The site on the long-chain-fatty-acid–CoA ligase FadD13 poses a mixed chemical problem: aliphatic side chains and glycine-rich loops lie among charged and amide groups, so a binder must cover nonpolar surface without leaving buried polar groups unpaired. The binder here is a 94-residue minibinder. Binding has not been measured, and every structure and outcome described is a computed prediction.

Target sequence: MRIAGRIKDLVVRGGENISPREIEELLHTHPDIVDGHVIGVPDAKYGEELMAVVKLRNDAPELTIERLREYCMGRIARFKIPRYLWIVDEFPMTVTGKVRKVEMRQQALEYLRGQQ

Starting design: DDGDNEGEEEIYLLYKAFIKKAMKILEDAENMSNKEKRKYYIKILNSAKKLAKRIKAMAEKDPDIDKDYAKLMIAFTEAFAEPIKERLEEIANQ

Predicted complex (target, then binder):
Amino acid sequence: MRIAGRIKDLVVRGGENISPREIEELLHTHPDIVDGHVIGVPDAKYGEELMAVVKLRNDAPELTIERLREYCMGRIARFKIPRYLWIVDEFPMTVTGKVRKVEMRQQALEYLRGQQ
Amino acid sequence: DDGDNEGEEEIYLLYKAFIKKAMKILEDAENMSNKEKRKYYIKILNSAKKLAKRIKAMAEKDPDIDKDYAKLMIAFTEAFAEPIKERLEEIANQ
Repeated sequence: MRIAGRIKDLVVRGGENISPREIEELLHTHPDIVDGHVIGVPDAKYGEELMAVVKLRNDAPELTIERLREYCMGRIARFKIPRYLWIVDEFPMTVTGKVRKVEMRQQALEYLRGQQ
Repeated sequence: DDGDNEGEEEIYLLYKAFIKKAMKILEDAENMSNKEKRKYYIKILNSAKKLAKRIKAMAEKDPDIDKDYAKLMIAFTEAFAEPIKERLEEIANQ
């Protein structure tokens, strides 16, 4: 993979370049999260905003954006804490088990429209 | 998909530049009356239309660009612009 492909993963929020990887690493420490991905979505105030797309373990209690933000507080810089949380049953995957990030971002946009 | 290429990177950089420029325009217009803001909102909407057309043309010319990626970046451009379009319509109805 070229370095250029990793530039596509960056999120620019309020003029700050944010790597999803740092946030994803923190999400993986959460006891109820099986796997998590962080993507940028369009935002009129900040240009882009952070969305956490998360799969919970089957017996996990409900995770709200408020609880996720509380978990993140003090563990990463405040501007890196996701504004949106989308709980999914499954990520969009290739047959080889890789996440289809283009499809995930398309679905995220549809999810946000449903929240309006 | 791991099929990233230089054309897709260029599309992303054009999108990022569009966002940055649009945010600057909104900042410059922040303290203007709603009537005066119309000019700036129209500028952003025209830029969004131009970017969407450019992305579509790039994907049509370069078979290595994933058409789903191009559609995504067009959708993101339009999603960013939609609140601005709604705001412009509100001003027109005052």

The starting design meets the target with two helices. On binder helix 1, Glu8 forms a salt bridge with target Lys8, while Tyr12, Leu13, Lys16, Ile19 and Met23 run from target Ile7 to the loop around target Tyr46. On binder helix 3, Tyr69, Leu72 and Phe76 cover a patch that includes target Val41, Pro42, Val102 and Arg105. Each trial edits the working design, the best binder up to that point.

Trial 1 makes the edits Tyr12→Phe/Lys16→Arg, and the resulting complex is predicted to be far tighter than the starting one. On helix 1, Phe12 gives up the tyrosine's hydrogen bond to the target Leu10 backbone but extends its packing from target Ile7 and Lys8 to Leu10 and Val12. Arg16 keeps the lysine's contact with target Val12 and adds a hydrogen bond to target Asn17, while binder Tyr15 gains one to target Glu48. Better nonpolar contact and the reach of the guanidinium group may both contribute. Both edits are carried forward.

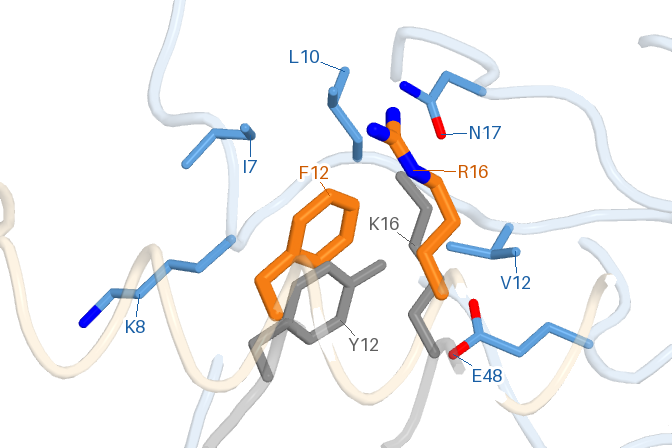
Tyr12→Phe/Lys16→Arg beside target Ile7, Leu10, Val12 and Asn17, with old side chains gray, new ones orange and target residues blue. Each close-up shows one of several predicted models, with close polar atoms joined by dashes; only those that persist from model to model count as bonds in the text.

With Phe12→Glu/Phe76→Tyr applied in trial 2, predicted binding is reduced. Glu12 loses target Leu10 and Val12, nonpolar neighbors that probably suit a carboxylate poorly. On helix 3, Tyr76 gains hydrogen bonds to the backbone of target Gly40 and Arg105 but leaves Glu48. Binder Arg16 also trades target Asn17 for backbone partners. Neither edit is kept.

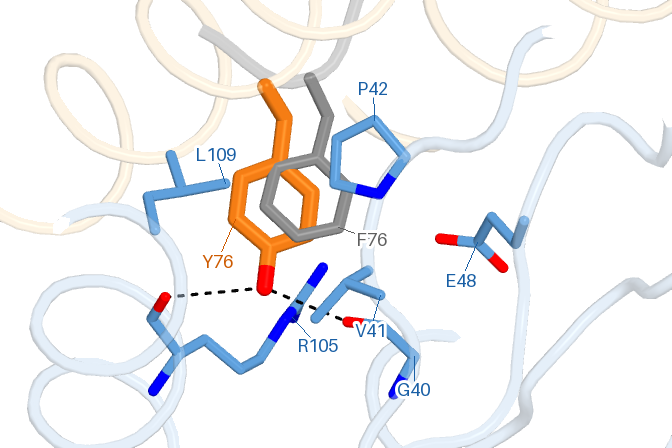
Phe76→Tyr among target Gly40, Val41, Pro42, Glu48 and Arg105.

In trial 3, the Lys20→Arg/Tyr69→Phe variant's modelled grip is far looser than before. Arg20 on helix 1 loses the lysine's contact with target Gly15, whereas Phe69 still rests against target Lys8 and Val102. The binder shifts, and its Phe12 comes off target Leu10 and Val12. The cost of these conservative edits may lie in that displacement, and both are discarded.

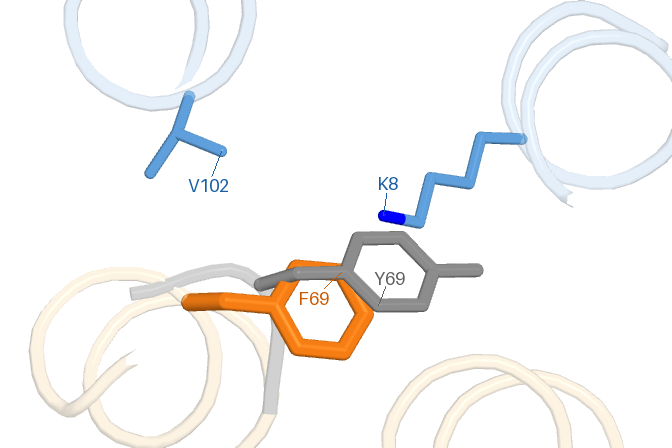
Tyr69→Phe next to target Lys8 and Val102.

Next to the working design, the Asp4→Tyr/Phe76→Asp variant of trial 4 is expected to bind far worse. It cannot be placed reliably on the target, so its contacts are unknown. Binder Asp4, in the N-terminal loop, only grazes target Arg6, but Phe76 spans target Gly40, Val41, Pro42, Glu48, Arg105 and Leu109. Exchanging that ring for a short, charged group is the likelier cause. The working design stands.

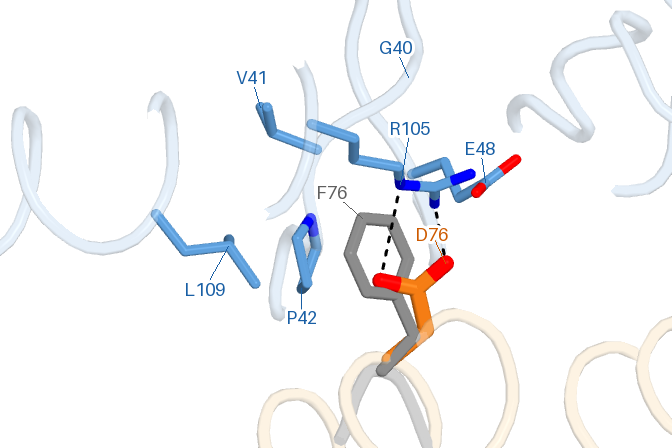
Phe76→Asp with target Val41, Pro42, Arg105 and Leu109.

Trial 5 tests Asp4→Ser/Phe76→Asp, whose computed interface is far worse than that of the working design. Again no dependable binding mode emerges. The same result with a small residue at binder position 4 as with a large one points to the shared Asp76, which would leave target Val41 and Pro42 uncovered and bring a like charge near target Glu48. The pair is dropped.

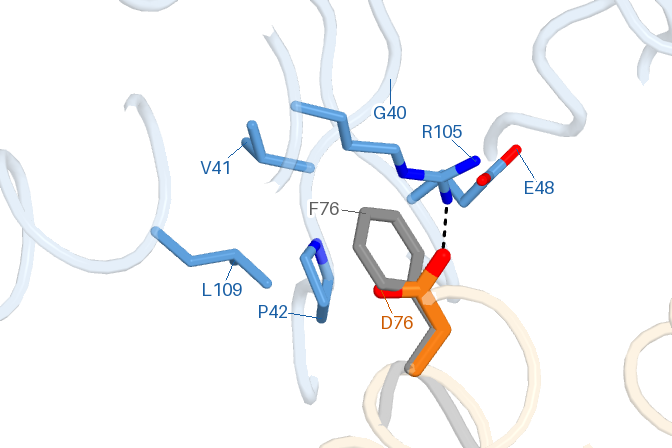
Phe76→Asp in relation to target Gly40, Val41, Pro42 and Glu48.

In trial 6, the complex with the Leu72→Gly/Phe80→Tyr variant is predicted to hold far less tightly. Binder Leu72 fits against target Val102, Arg105 and Gln106, a surface that glycine scarcely reaches. Farther along helix 3, the ring at position 80 moves from target Gly47 to Asp43. Glycine plausibly leaves a gap and weakens the helix, although its effect is not isolated. Neither edit is retained.

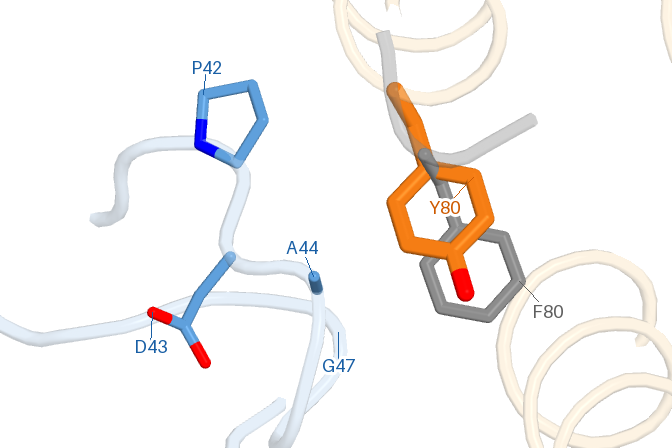
Phe80→Tyr near target Pro42, Asp43, Ala44 and Gly47.

With Tyr69→Asp/Ala75→Ile applied to helix 3 in trial 7, binding is expected to fall sharply. Asp69 replaces the ring's packing against target Lys8 and Val102 with a salt bridge to that lysine, and Ile75, like the alanine, makes only glancing contact. The binder shifts, separating its Phe12 from target Ile7, Leu10 and Val12. The new charge pair apparently cannot repay the lost packing, and the edits are set aside.

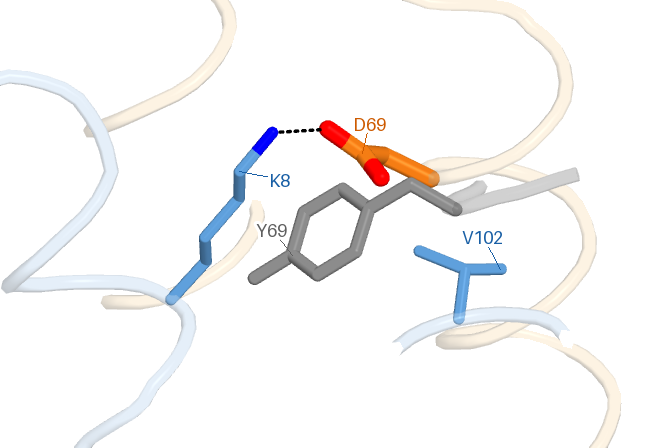
Tyr69→Asp beside target Lys8 and Val102.

In trial 8, the Glu9→Val/Arg16→Leu variant's predicted grip is looser than before. On helix 1, Val9 only brushes target Ile7, against which the glutamate lies. Leu16 keeps target Val12, but its side chain cannot hydrogen-bond to target Asn17. Both replacements seem to sacrifice reach for a hydrophobicity that finds no new partner, and the working design is unchanged.

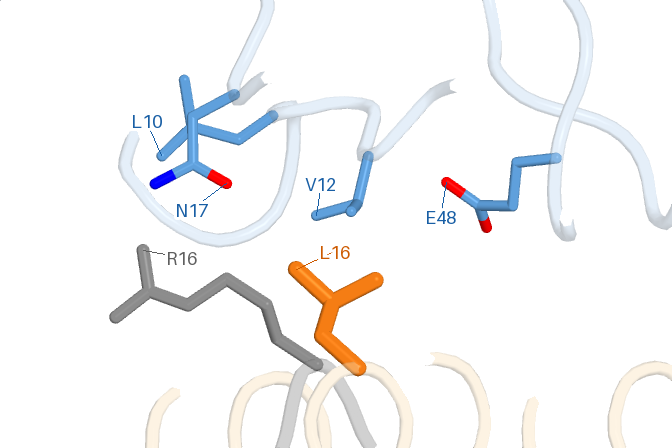
Arg16→Leu with target Leu10, Val12, Asn17 and Glu48.

Compared with the working design, the Phe12→Tyr/Asp68→Glu variant of trial 9 is modelled to bind far worse. Tyr12 recovers its hydrogen bond to the target Leu10 backbone at the expense of packing against Leu10 and Val12. On helix 3, Glu68 loses the aspartate's salt bridge to target Arg100 and its backbone hydrogen bond to target Gln106. Either loss could matter, and neither edit is adopted.

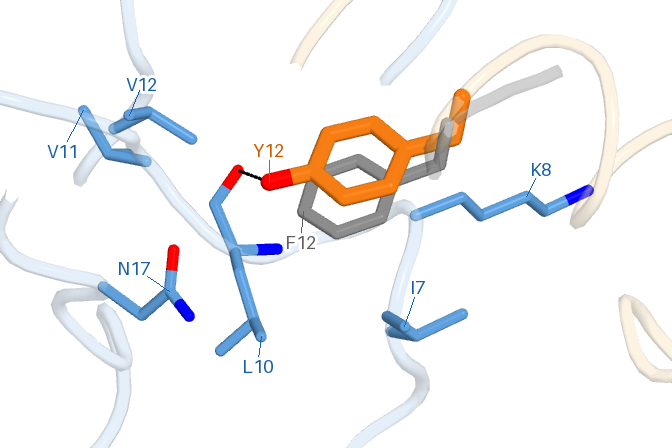
Phe12→Tyr among target Ile7, Lys8, Leu10 and Val12.

Trial 10 introduces Lys20→Tyr/Asp66→Phe, and the computed interface is about as good as that of the working design. Tyr20 lies against target Gly15 as the lysine does. Phe66, in a binder loop, forfeits a salt bridge to target Arg100 and finds no lasting partner. That bridge appears dispensable, unless the other edit offsets its loss. With no gain, the working design stays.

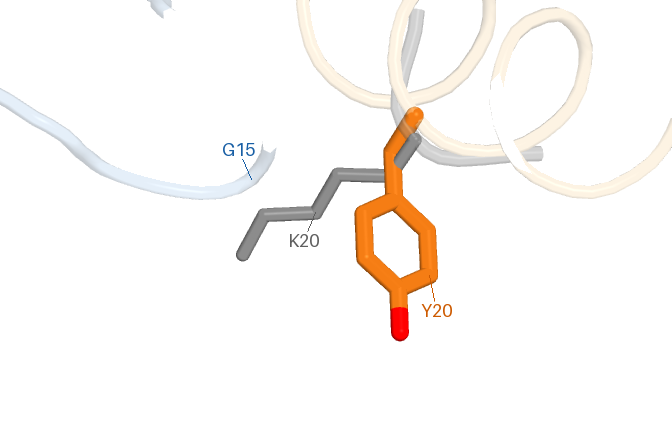
Lys20→Tyr next to target Gly15.

In trial 11, the complex with the Asp66→Glu/Leu72→Phe variant is predicted to be far weaker. Its arrangement on the target is too uncertain to yield contacts. Because binder position 66 accepts a more drastic change in trial 10, suspicion falls on Phe72, whose rigid ring may not fit where leucine meets target Val102, Arg105 and Gln106. Both edits are dropped.

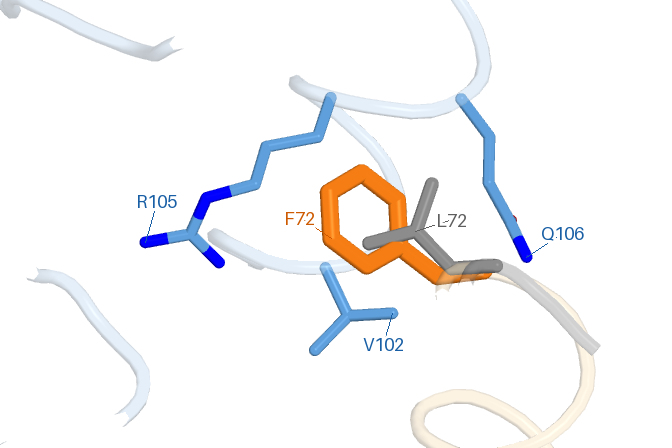
Leu72→Phe with target Val102, Arg105 and Gln106.

With Arg16→Lys/Asp68→Tyr applied in trial 12, modelled binding is greatly reduced. The binder has no well-defined placement, so any explanation rests on the old contacts. Lysine may not reproduce the arginine's hydrogen bond to target Asn17, and tyrosine puts a bulky, neutral ring where aspartate pairs with target Arg100. The working design is retained.

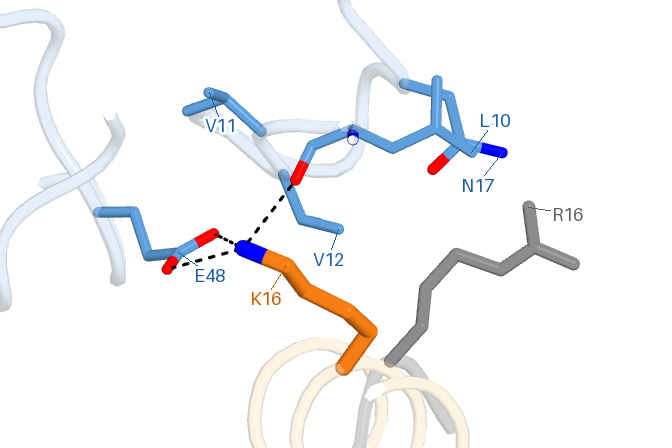
Arg16→Lys near target Leu10, Val12, Asn17 and Glu48.

In trial 13, the Asp4→Glu/Met23→Leu variant's grip is predicted to be tighter than before. Where the aspartate only skims target Arg6, the longer Glu4 packs against it and hydrogen-bonds to the target Ile7 backbone. On helix 1, Leu23 keeps the methionine's contacts with target Gly14 and Tyr46. The added loop anchor and a less flexible side chain at position 23 could each help. Both edits enter the working design.

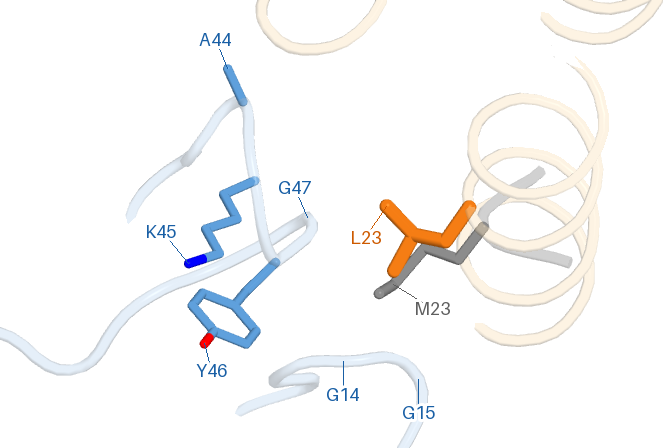
Met23→Leu beside target Gly14, Gly15, Tyr46 and Gly47.

Next to this updated working design, the Ala79→Lys/Phe80→Asn variant of trial 14 is expected to bind about equally well. Lys79 touches target Pro42 as the alanine does, and Asn80 keeps the contact with target Gly47 while adding a hydrogen bond to its backbone. This end of helix 3 seems to tolerate polar groups, perhaps because it is partly exposed to solvent. The edits are not carried forward.

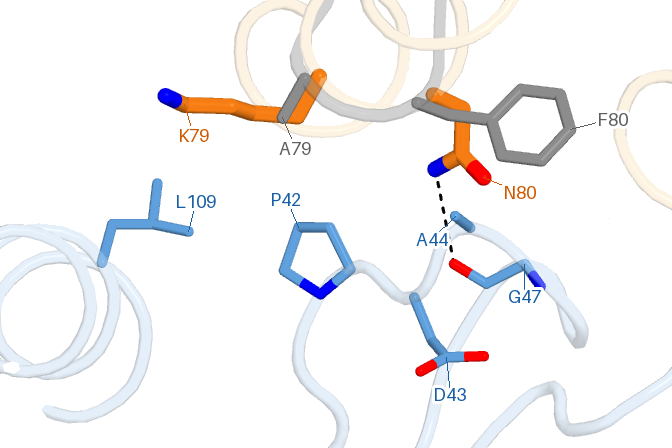
Ala79→Lys/Phe80→Asn with target Pro42, Asp43, Gly47 and Leu109.

Trial 15 tests Glu8→Phe/Leu23→Ile, and the predicted interface is far worse than that of the working design. The binder docks differently: Phe8 lies against target Gln106 instead of pairing with target Lys8, and Ile23 keeps target Gly14 but exchanges Tyr46 for Gly15. The lost salt bridge may help to align helix 1, though the β-branched isoleucine could also disturb the fit. Neither edit is kept.

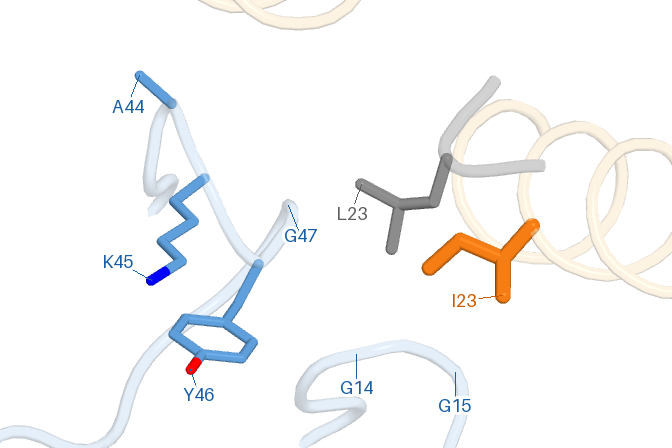
Leu23→Ile near target Gly14, Gly15 and Tyr46.

In trial 16, the complex with the Ile19→Trp/Leu72→Trp variant is computed to be far less tight. No trustworthy geometry results. In the working design, Ile19 on helix 1 sits against target Val12 and Gly47, and Leu72 against the target helix bearing Val102. Tryptophan probably crowds one or both places, consistent with the result for an aromatic residue at position 72 in trial 11. The pair is discarded.

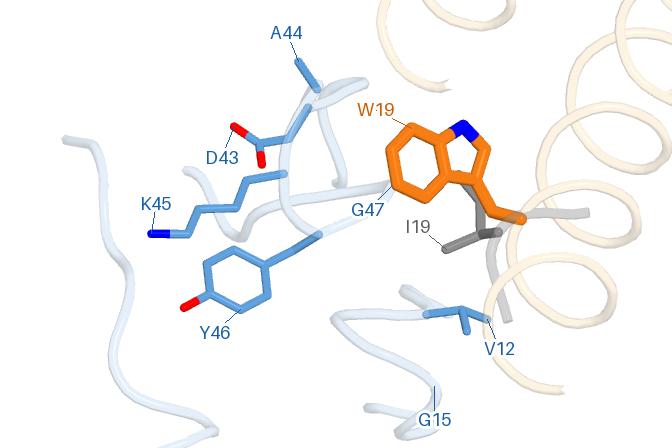
Ile19→Trp with target Val12, Gly15, Tyr46 and Gly47.

With Gly3→Glu/Asp68→Glu applied in trial 17, predicted binding is roughly maintained. Binder loop position 3 has no stable target contact before or after. Glu68 loses the salt bridge to target Arg100 but hydrogen-bonds to target Gln106. This tolerance suggests that Phe12→Tyr accounts for much of the loss in trial 9, although the background and the Glu68 contacts differ. The working design remains as it is.

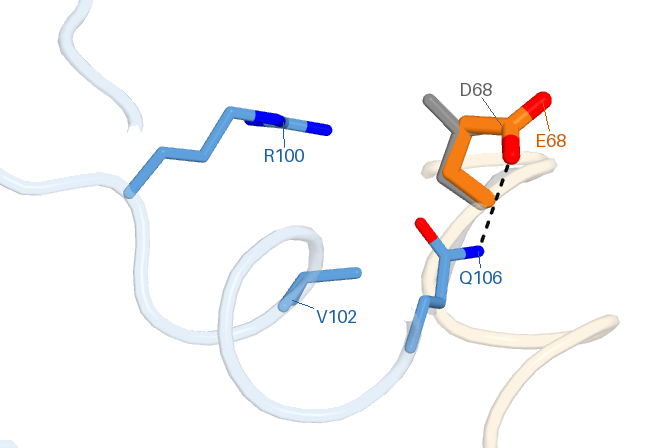
Asp68→Glu beside target Arg100, Val102 and Gln106.

In trial 18, the Glu8→Ile/Phe80→Ile variant's modelled grip is far looser than before. The binder adopts another orientation, with Ile8 on target Val102 rather than Lys8, and Ile80 on target Ala44 rather than Gly47. As in trial 15, removing binder Glu8 accompanies a changed binding mode, which supports a positioning role for its salt bridge without isolating it. These edits are not adopted.

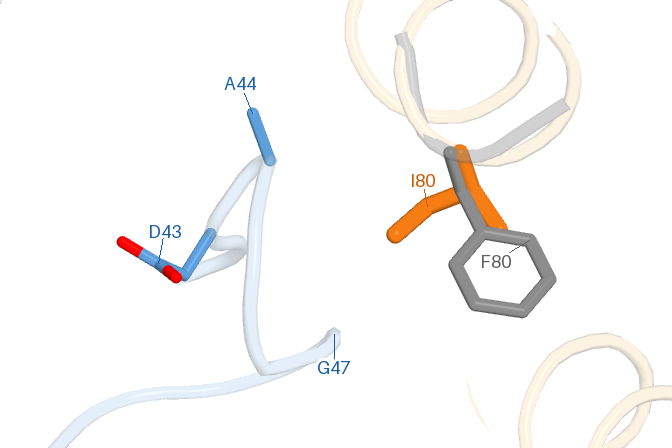
Phe80→Ile near target Asp43, Ala44 and Gly47, with the old binder laid onto the new pose.

The best design overall comes from trial 13. It carries Asp4→Glu/Tyr12→Phe/Lys16→Arg/Met23→Leu and is predicted to bind far better than the starting design, with a confidently modelled interface.

Final design: DDGENEGEEEIFLLYRAFIKKALKILEDAENMSNKEKRKYYIKILNSAKKLAKRIKAMAEKDPDIDKDYAKLMIAFTEAFAEPIKERLEEIANQ

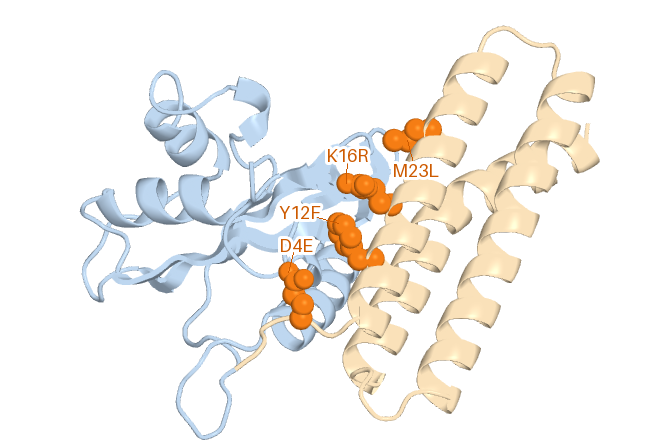
The whole final complex, with the target pale blue, the binder pale orange and the side chains that differ from the start shown as orange spheres.

Against this target, the predictions favor closely fitted nonpolar side chains on two helices, flanked by polar anchors, although the paired edits make each individual preference an inference. On binder helix 1, they favor phenylalanine at position 12 over target Ile7, Leu10 and Val12, arginine at 16 reaching target Asn17, and glutamate at 8 opposite target Lys8. Binder Tyr15 bonds to target Glu48, the medium-sized aliphatic residues Ile19 and Leu23 meet the target's glycine-containing loops, and binder Glu4 reaches the target Ile7 backbone. On binder helix 3, they favor an acidic residue at 68 near target Gln106, tyrosine at 69 against target Lys8 and Val102, leucine at 72 on the target helix, and phenylalanine at 76 over target Val41 and Pro42.

Binder positions 3, 66, 79 and 80 accept some substitutions without predicted gain. The changes to avoid are those that accompany predicted losses: an acidic group in place of the ring at 12, 69 or 76, a nonpolar residue at 8 or 16, glycine or an aromatic ring at 72, and tryptophan at 19. Even exchanges between phenylalanine and tyrosine deserve caution, since in these models a new hydrogen bond does not reliably make up for lost packing.